# Mutating a minibinder against a calcineurin-like phosphoesterase

The target is a calcineurin-like phosphoesterase domain-containing protein from Actinomycetota.

Target sequence: MRFAVVHETGPATGRETRCADRFPDTDVLVFGHSHIPWDTVAPGGLRLLNPGSPTDRRRQPYCTYLTATATGGRLVDVTLHRLIRRGTG

Starting binder: LPTYRFLFIPIEPGSEKRILDVAESYLRRLGLRVVRRGGSIYVEDTGEEVVLIVENILMIIRDIESPEEIRIDEEELAEEVAEAEEELAAQ

A model of the two together, with the target as the first chain:
Amino acid sequence: MRFAVVHETGPATGRETRCADRFPDTDVLVFGHSHIPWDTVAPGGLRLLNPGSPTDRRRQPYCTYLTATATGGRLVDVTLHRLIRRGTG
Amino acid sequence: LPTYRFLFIPIEPGSEKRILDVAESYLRRLGLRVVRRGGSIYVEDTGEEVVLIVENILMIIRDIESPEEIRIDEEELAEEVAEAEEELAAQ
Repeated sequence: MRFAVVHETGPATGRETRCADRFPDTDVLVFGHSHIPWDTVAPGGLRLLNPGSPTDRRRQPYCTYLTATATGGRLVDVTLHRLIRRGTG
Repeated sequence: LPTYRFLFIPIEPGSEKRILDVAESYLRRLGLRVVRRGGSIYVEDTGEEVVLIVENILMIIRDIESPEEIRIDEEELAEEVAEAEEELAAQ
């Protein structure tokens, strides 16, 4: 199983096709920047994941993270977790 | 066959050093001997790269089928990271 990690993937529109073209030999693409959690599968099987927001008092009330398990060349149990906002500013 | 567990925690740009400090401290509190090398954290006993930051994402990677399995409370670590990010944002 091959992972790629990039800072960003551009606009949500057309993201799957754009990323599949850019990463033709990749199984899982992890990206950030938007602070918006994302989990979709592009044509051809590329899985796109964004773990979400680290701490964003300006946009979302939650910090998020992702967990996943990789076995037998497949990614399973991909789960988005939300933390209660910890900042009291 | 190996089974790997991944933890992906987004971080703010520029917080890398502080967040690696948090992860290192967490692993040491578990009783692990670790070394920090090249922006990653390795377990001394096994040489396993367990923590790395790539493109503003903190990644924790473990072989959960290993007899040397590292047992991490993923929520607790994520909360410590979020707390550190909030502290940095308040400065």

All structures and binding changes described here are computed predictions, untested by experiment.

Variant 1. Phe6Ala+Ile9Val changes the binder's first strand, where Phe6 rests against target Phe3 and Ala70, and Ile9 against target Tyr65. Predicted binding is about the same, so the starting design remains the baseline. Ala6 loses that packing but keeps the backbone hydrogen bond to target Ala68, while Val9 meets target Pro54. New polar contacts, including a salt bridge from binder Arg5 to target Asp77, may offset the losses.

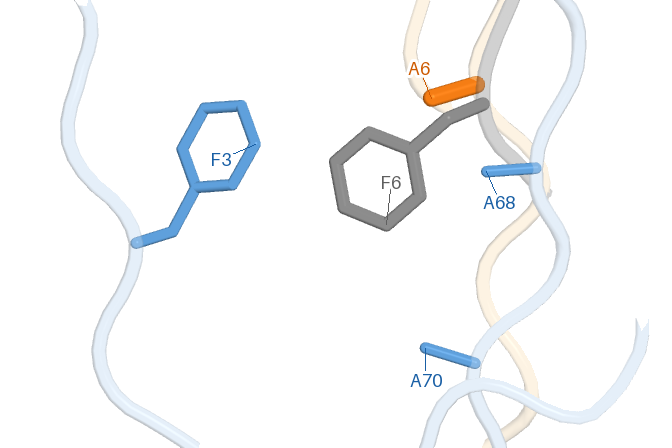
Phe6Ala is shown with the old side chain in gray, the new one in orange, and target Phe3, Ala68 and Ala70 in blue. Throughout, dashed lines are the polar contacts of just the one model drawn; only those that persist from model to model count as bonds in the text.

Variant 2. Glu75Leu replaces a residue in the binder's second helix that grazes target Tyr65 and Leu83. Predicted binding hardly changes. The binder adopts a different pose, with Leu75 against target Pro54 and Tyr65, but this hydrophobic contact brings no net benefit.

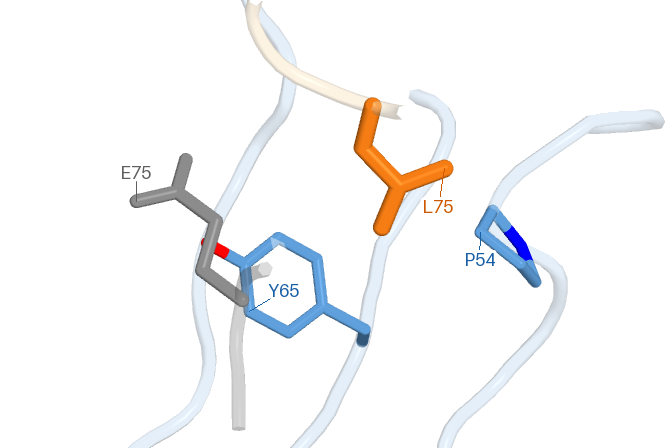
Glu75Leu appears beside target Pro54 and Tyr65, with the old binder overlaid on the new pose.

Variant 3. Arg5His+Leu7Ala alters the first strand, where Arg5 hydrogen-bonds to target Thr67 and Thr69, and Leu7 lies against target Tyr65. The variant is a poorer predicted binder. The pose shifts, His5 keeps only the Thr69 hydrogen bond, and Ala7 no longer reaches Tyr65. Either shortened side chain could be responsible.

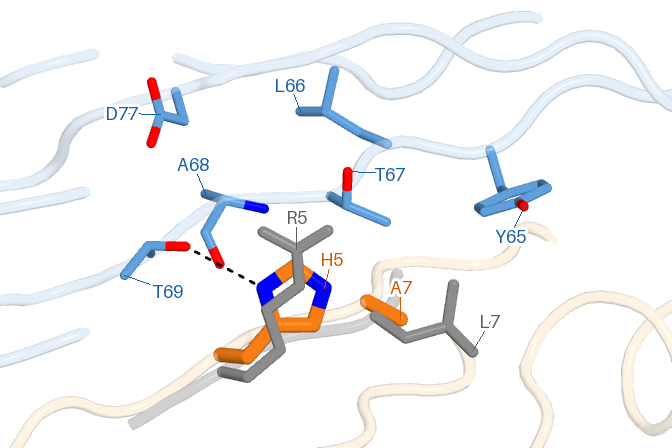
Arg5His+Leu7Ala is shown with target residues including Tyr65, Thr67 and Thr69.

Variant 4. Glu12Asp+Glu85Asn shortens two binder residues, which contact target Pro54 and Thr55, respectively. Predicted binding is much weaker. Neither replacement holds a steady contact, the pose shifts, and binder Ile57 loses target Pro51. Glutamate's longer reach may matter at one or both positions.

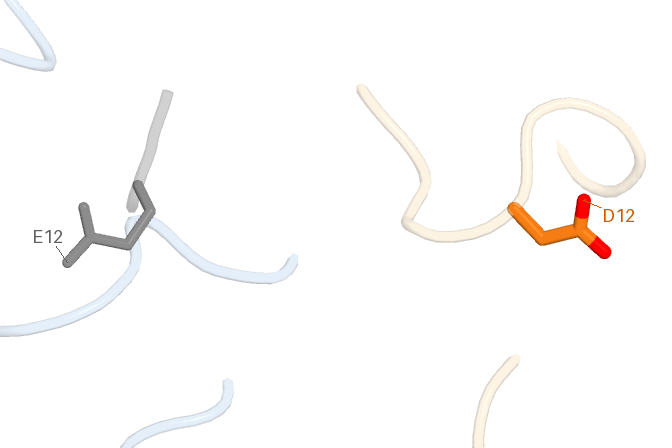
Glu12Asp is shown with the old binder overlaid on the new pose and no target residue near enough to draw.

Variant 5. Ala78Asn+Glu86Lys changes the second helix, where Ala78 sits against target Tyr65 and Glu86 brushes target Thr55, Arg57, Arg85 and Arg86. The result is weaker predicted binding. Asn78 still meets Tyr65, while Lys86 has no steady partner. A positive charge near the arginines is plausibly unfavorable, although the more polar Asn78 may contribute.

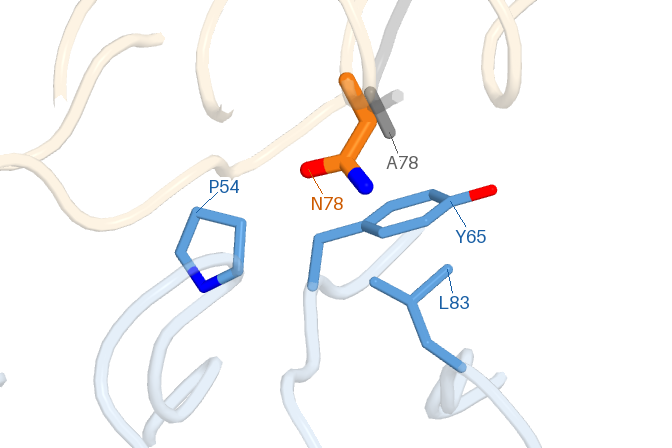
Ala78Asn is drawn with target Pro54, Tyr65 and Leu83.

Variant 6. Ile11Phe replaces a binder loop residue in marginal contact with target Pro54. This gives a poorer predicted binder. The ring engages Pro54 no better, and binder Pro10 loses target Gly52, although the Arg5 salt bridge appears. The larger residue may disturb the loop, but the contacts offer little explanation.

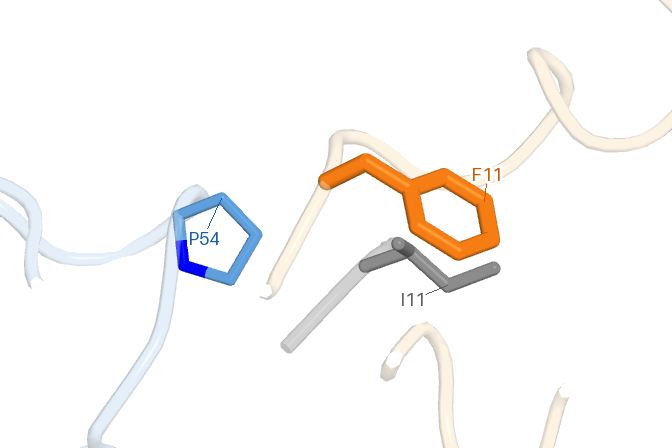
Ile11Phe appears beside target Pro54.

Variant 7. Glu86Ser removes the binder carboxylate lying near target Thr55, Arg57, Arg85 and Arg86. Predicted binding is weaker. Ser86 retains only a glancing contact with Arg85. This single mutation suggests that a negative charge helps near the arginine cluster, since electrostatic attraction does not require close packing.

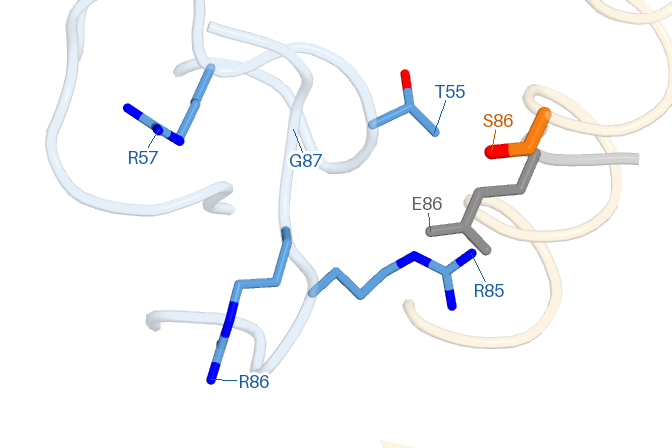
Glu86Ser is shown with target Thr55, Arg57, Arg85, Arg86 and Gly87.

Variant 8. Pro2Ser changes a residue near the binder's N-terminus that skims target Ala70 and Thr71. Predicted binding is essentially unchanged. Serine makes the same faint contacts, so the proline ring appears dispensable.

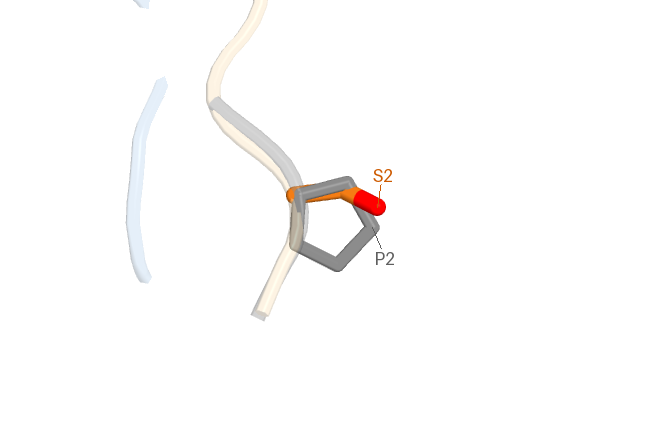
Pro2Ser is shown with no target residue near enough to draw.

Variant 9. Asn56Phe replaces a binder loop residue that lightly touches target His7. The variant is a far poorer predicted binder. It cannot be placed reliably on the target, leaving no new contacts to interpret. A rigid aromatic ring may suit this loop poorly.

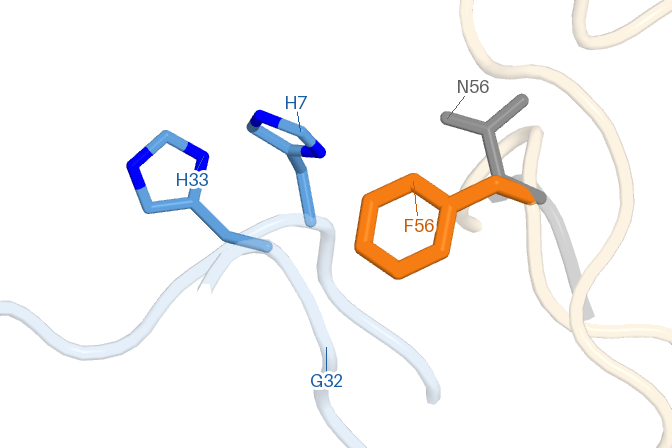
Asn56Phe is drawn with target His7, Gly32 and His33.

Variant 10. Tyr4His alters a first-strand residue whose backbone hydrogen-bonds to that of target Ala70. Predicted binding stays about level. His4 keeps the bond, as expected for an interaction that does not involve the side chain.

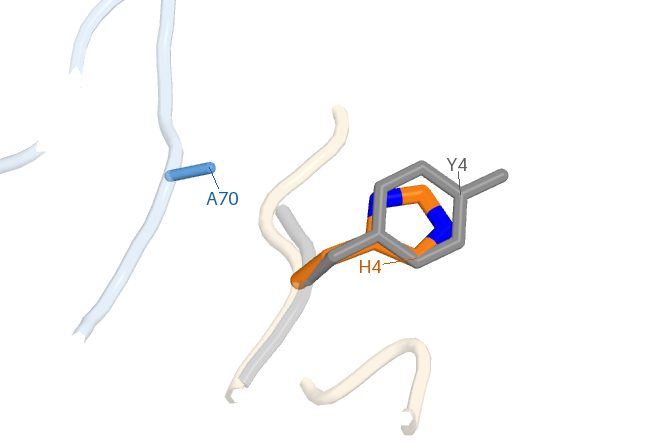
Tyr4His appears beside target Ala70.

Variant 11. Ile57Ala trims a residue in the binder's fifth strand that nestles against target Phe31 and Pro51. Predicted binding becomes much weaker. Ala57 only grazes target His7, the pose shifts, and other binder residues lose contacts with target Val5, Thr55 and Thr67. Isoleucine probably supplies hydrophobic bulk that seats the wider interface.

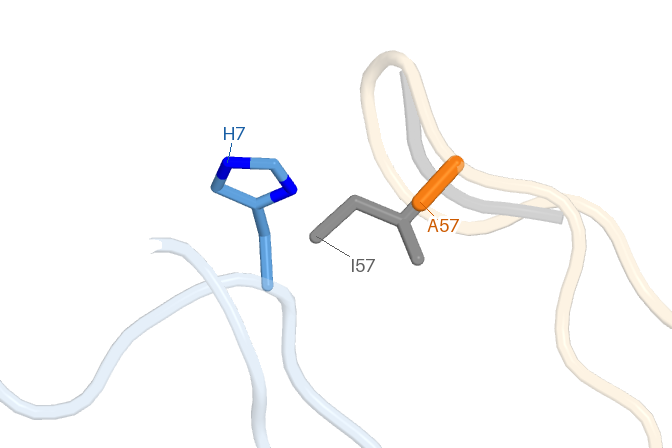
Ile57Ala is shown near target His7, with the old binder overlaid on the new pose.

Variant 12. Tyr4Phe removes the hydroxyl from the binder residue paired with target Ala70. There is little change in predicted binding. The backbone bond persists, while binder Arg5 gains its salt bridge and binder Glu86 meets target Thr55. As with histidine, the choice of ring seems unimportant.

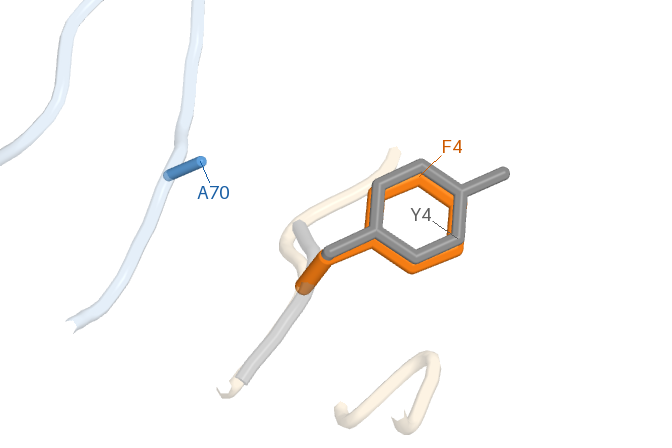
Tyr4Phe is drawn with target Ala70.

Variant 13. Val54Lys replaces a residue in the binder's fourth strand that leans on target Val5. Predicted binding is stronger, and this variant becomes the baseline. Lys54 also leans on Val5, plausibly through the hydrocarbon part of its side chain. The unchanged contacts do not explain the gain.

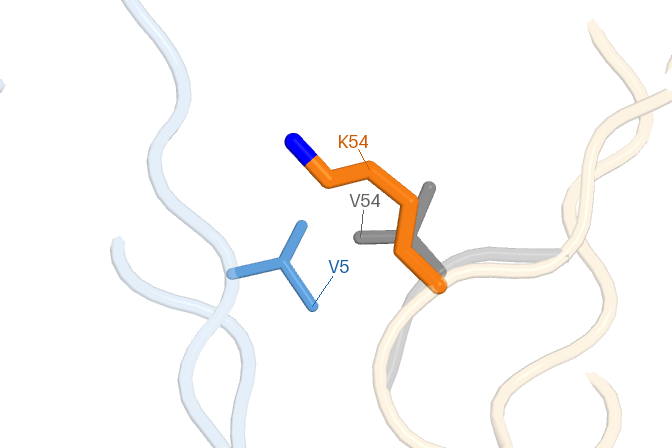
Val54Lys appears beside target Val5.

Variant 14. Asn56Tyr, on the baseline carrying Lys54, changes the loop residue that brushes target His7. Predicted binding is far weaker. As with phenylalanine, no reliable pose emerges, which suggests that adding a hydroxyl does not make a ring suitable here.

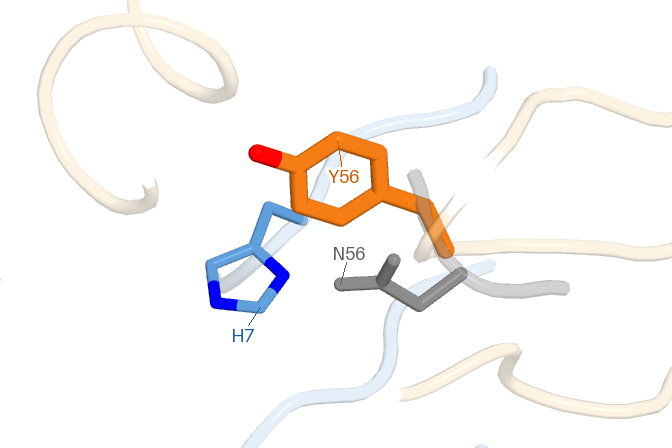
Asn56Tyr is shown with target His7.

Variant 15. Asn56Arg+Glu85Leu changes the same loop residue near target His7, along with a helix residue resting on target Thr55. The variant is a better predicted binder, and both mutations join Lys54 in the baseline. Arg56 lies against His7 and hydrogen-bonds to it, Leu85 keeps the Thr55 contact, and first-strand packing rearranges, with binder Phe8 reaching target Phe3. Arginine offers flexible reach and a polar tip, while leucine may suit threonine's methyl group. Neither mutation can be credited alone.

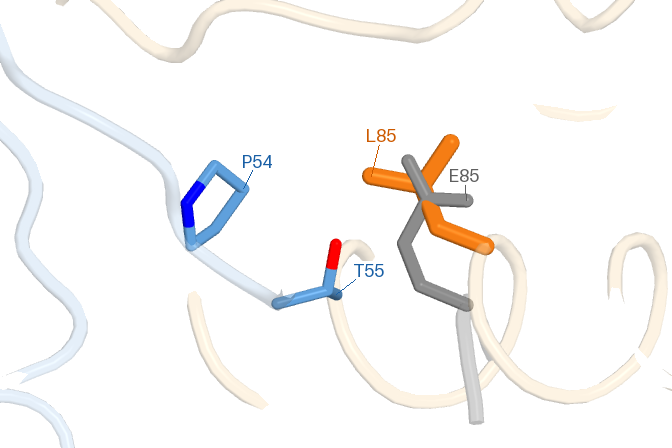
Glu85Leu is drawn with target Pro54 and Thr55.

Variant 16. Glu55Asp shortens a binder loop residue that contacts target Val5, Val6 and His7 and hydrogen-bonds to the His7 backbone. Predicted binding is comparable, so the baseline keeps Glu55. Asp55 preserves the bond but loses Val5, which binder Lys54 now contacts again, perhaps compensating.

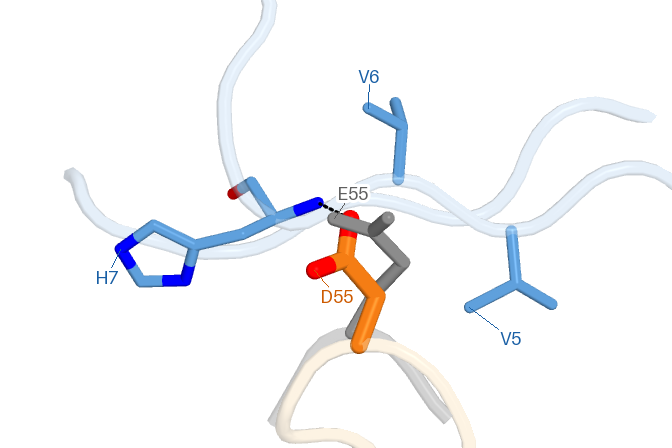
Glu55Asp appears with target Val5, Val6 and His7.

Variant 17. Glu55Gln neutralizes the same binder residue beside target Val5, Val6 and His7. Predicted binding again holds about steady. Gln55 keeps both the packing and the hydrogen bond, suggesting that the negative charge is unnecessary.

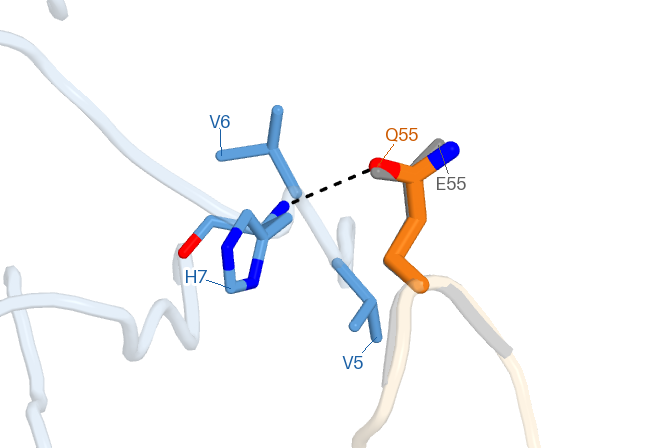
Glu55Gln is shown with target Val5, Val6 and His7.

Variant 18. Phe8Met+Arg56Tyr replaces the binder ring lodged among target Phe3, Val30, Pro51 and Leu66, and the arginine bonded to target His7. The pair makes a poorer predicted binder. Met8 loses Phe3 and Pro51, while Tyr56 touches His7 without the hydrogen bond. Either loss could matter. Tyrosine does permit a pose in this background, so position 56 does not strictly exclude rings.

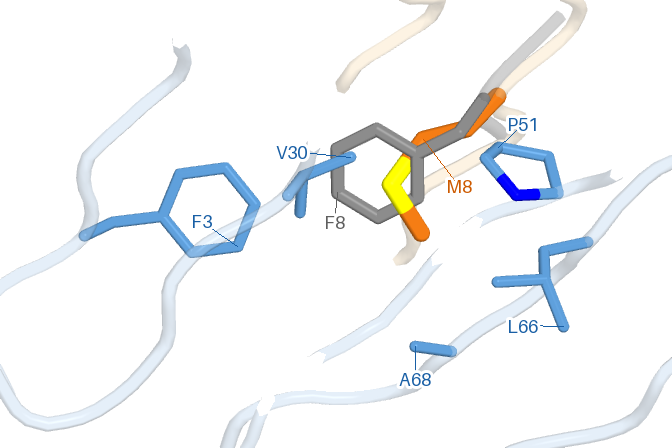
Phe8Met is drawn with target Phe3, Val30, Pro51, Leu66 and Ala68.

The best design is variant 15, carrying Val54Lys+Asn56Arg+Glu85Leu. Its predicted binding is much stronger than that of the starting design, and its interface is modeled with confidence.

Final binder: LPTYRFLFIPIEPGSEKRILDVAESYLRRLGLRVVRRGGSIYVEDTGEEVVLIKERILMIIRDIESPEEIRIDEEELAEEVAEALEELAAQ

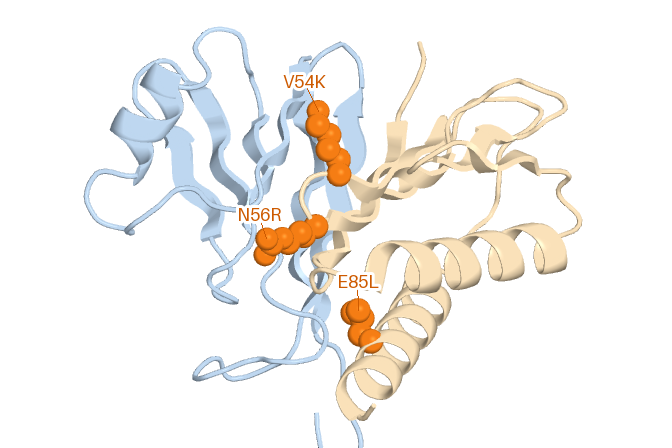
The final complex shows the target in pale blue, the binder in pale orange, and side chains that differ from the start as orange spheres.

For this target, the predictions favor a binder strand whose residues 4, 6 and 8 pair through the backbone with target Ala70, Ala68 and Leu66. Positions 2 and 4 tolerate the substitutions tried, as do 6 and 9 when changed together. Hydrophobic bulk is favored at binder position 57, where isoleucine meets target Val5, Val30 and Phe31 in the final model. Binder Arg5, Leu7 and Phe8 also appear worth keeping, the first for hydrogen bonding and the others for nonpolar packing, though that evidence comes from paired mutations.

Around this core, the predictions favor lysine at binder position 54, a hydrogen-bonding side chain at 55, and Arg56 together with Leu85, facing target His7 and Thr55. Glutamate is favored at binder position 86, where it forms a salt bridge with target Arg85 in the final model. They disfavor shrinking binder Ile57, removing the charge at 86, shortening Glu12 and Glu85 together, and introducing phenylalanine at 11 or either phenylalanine or tyrosine at 56.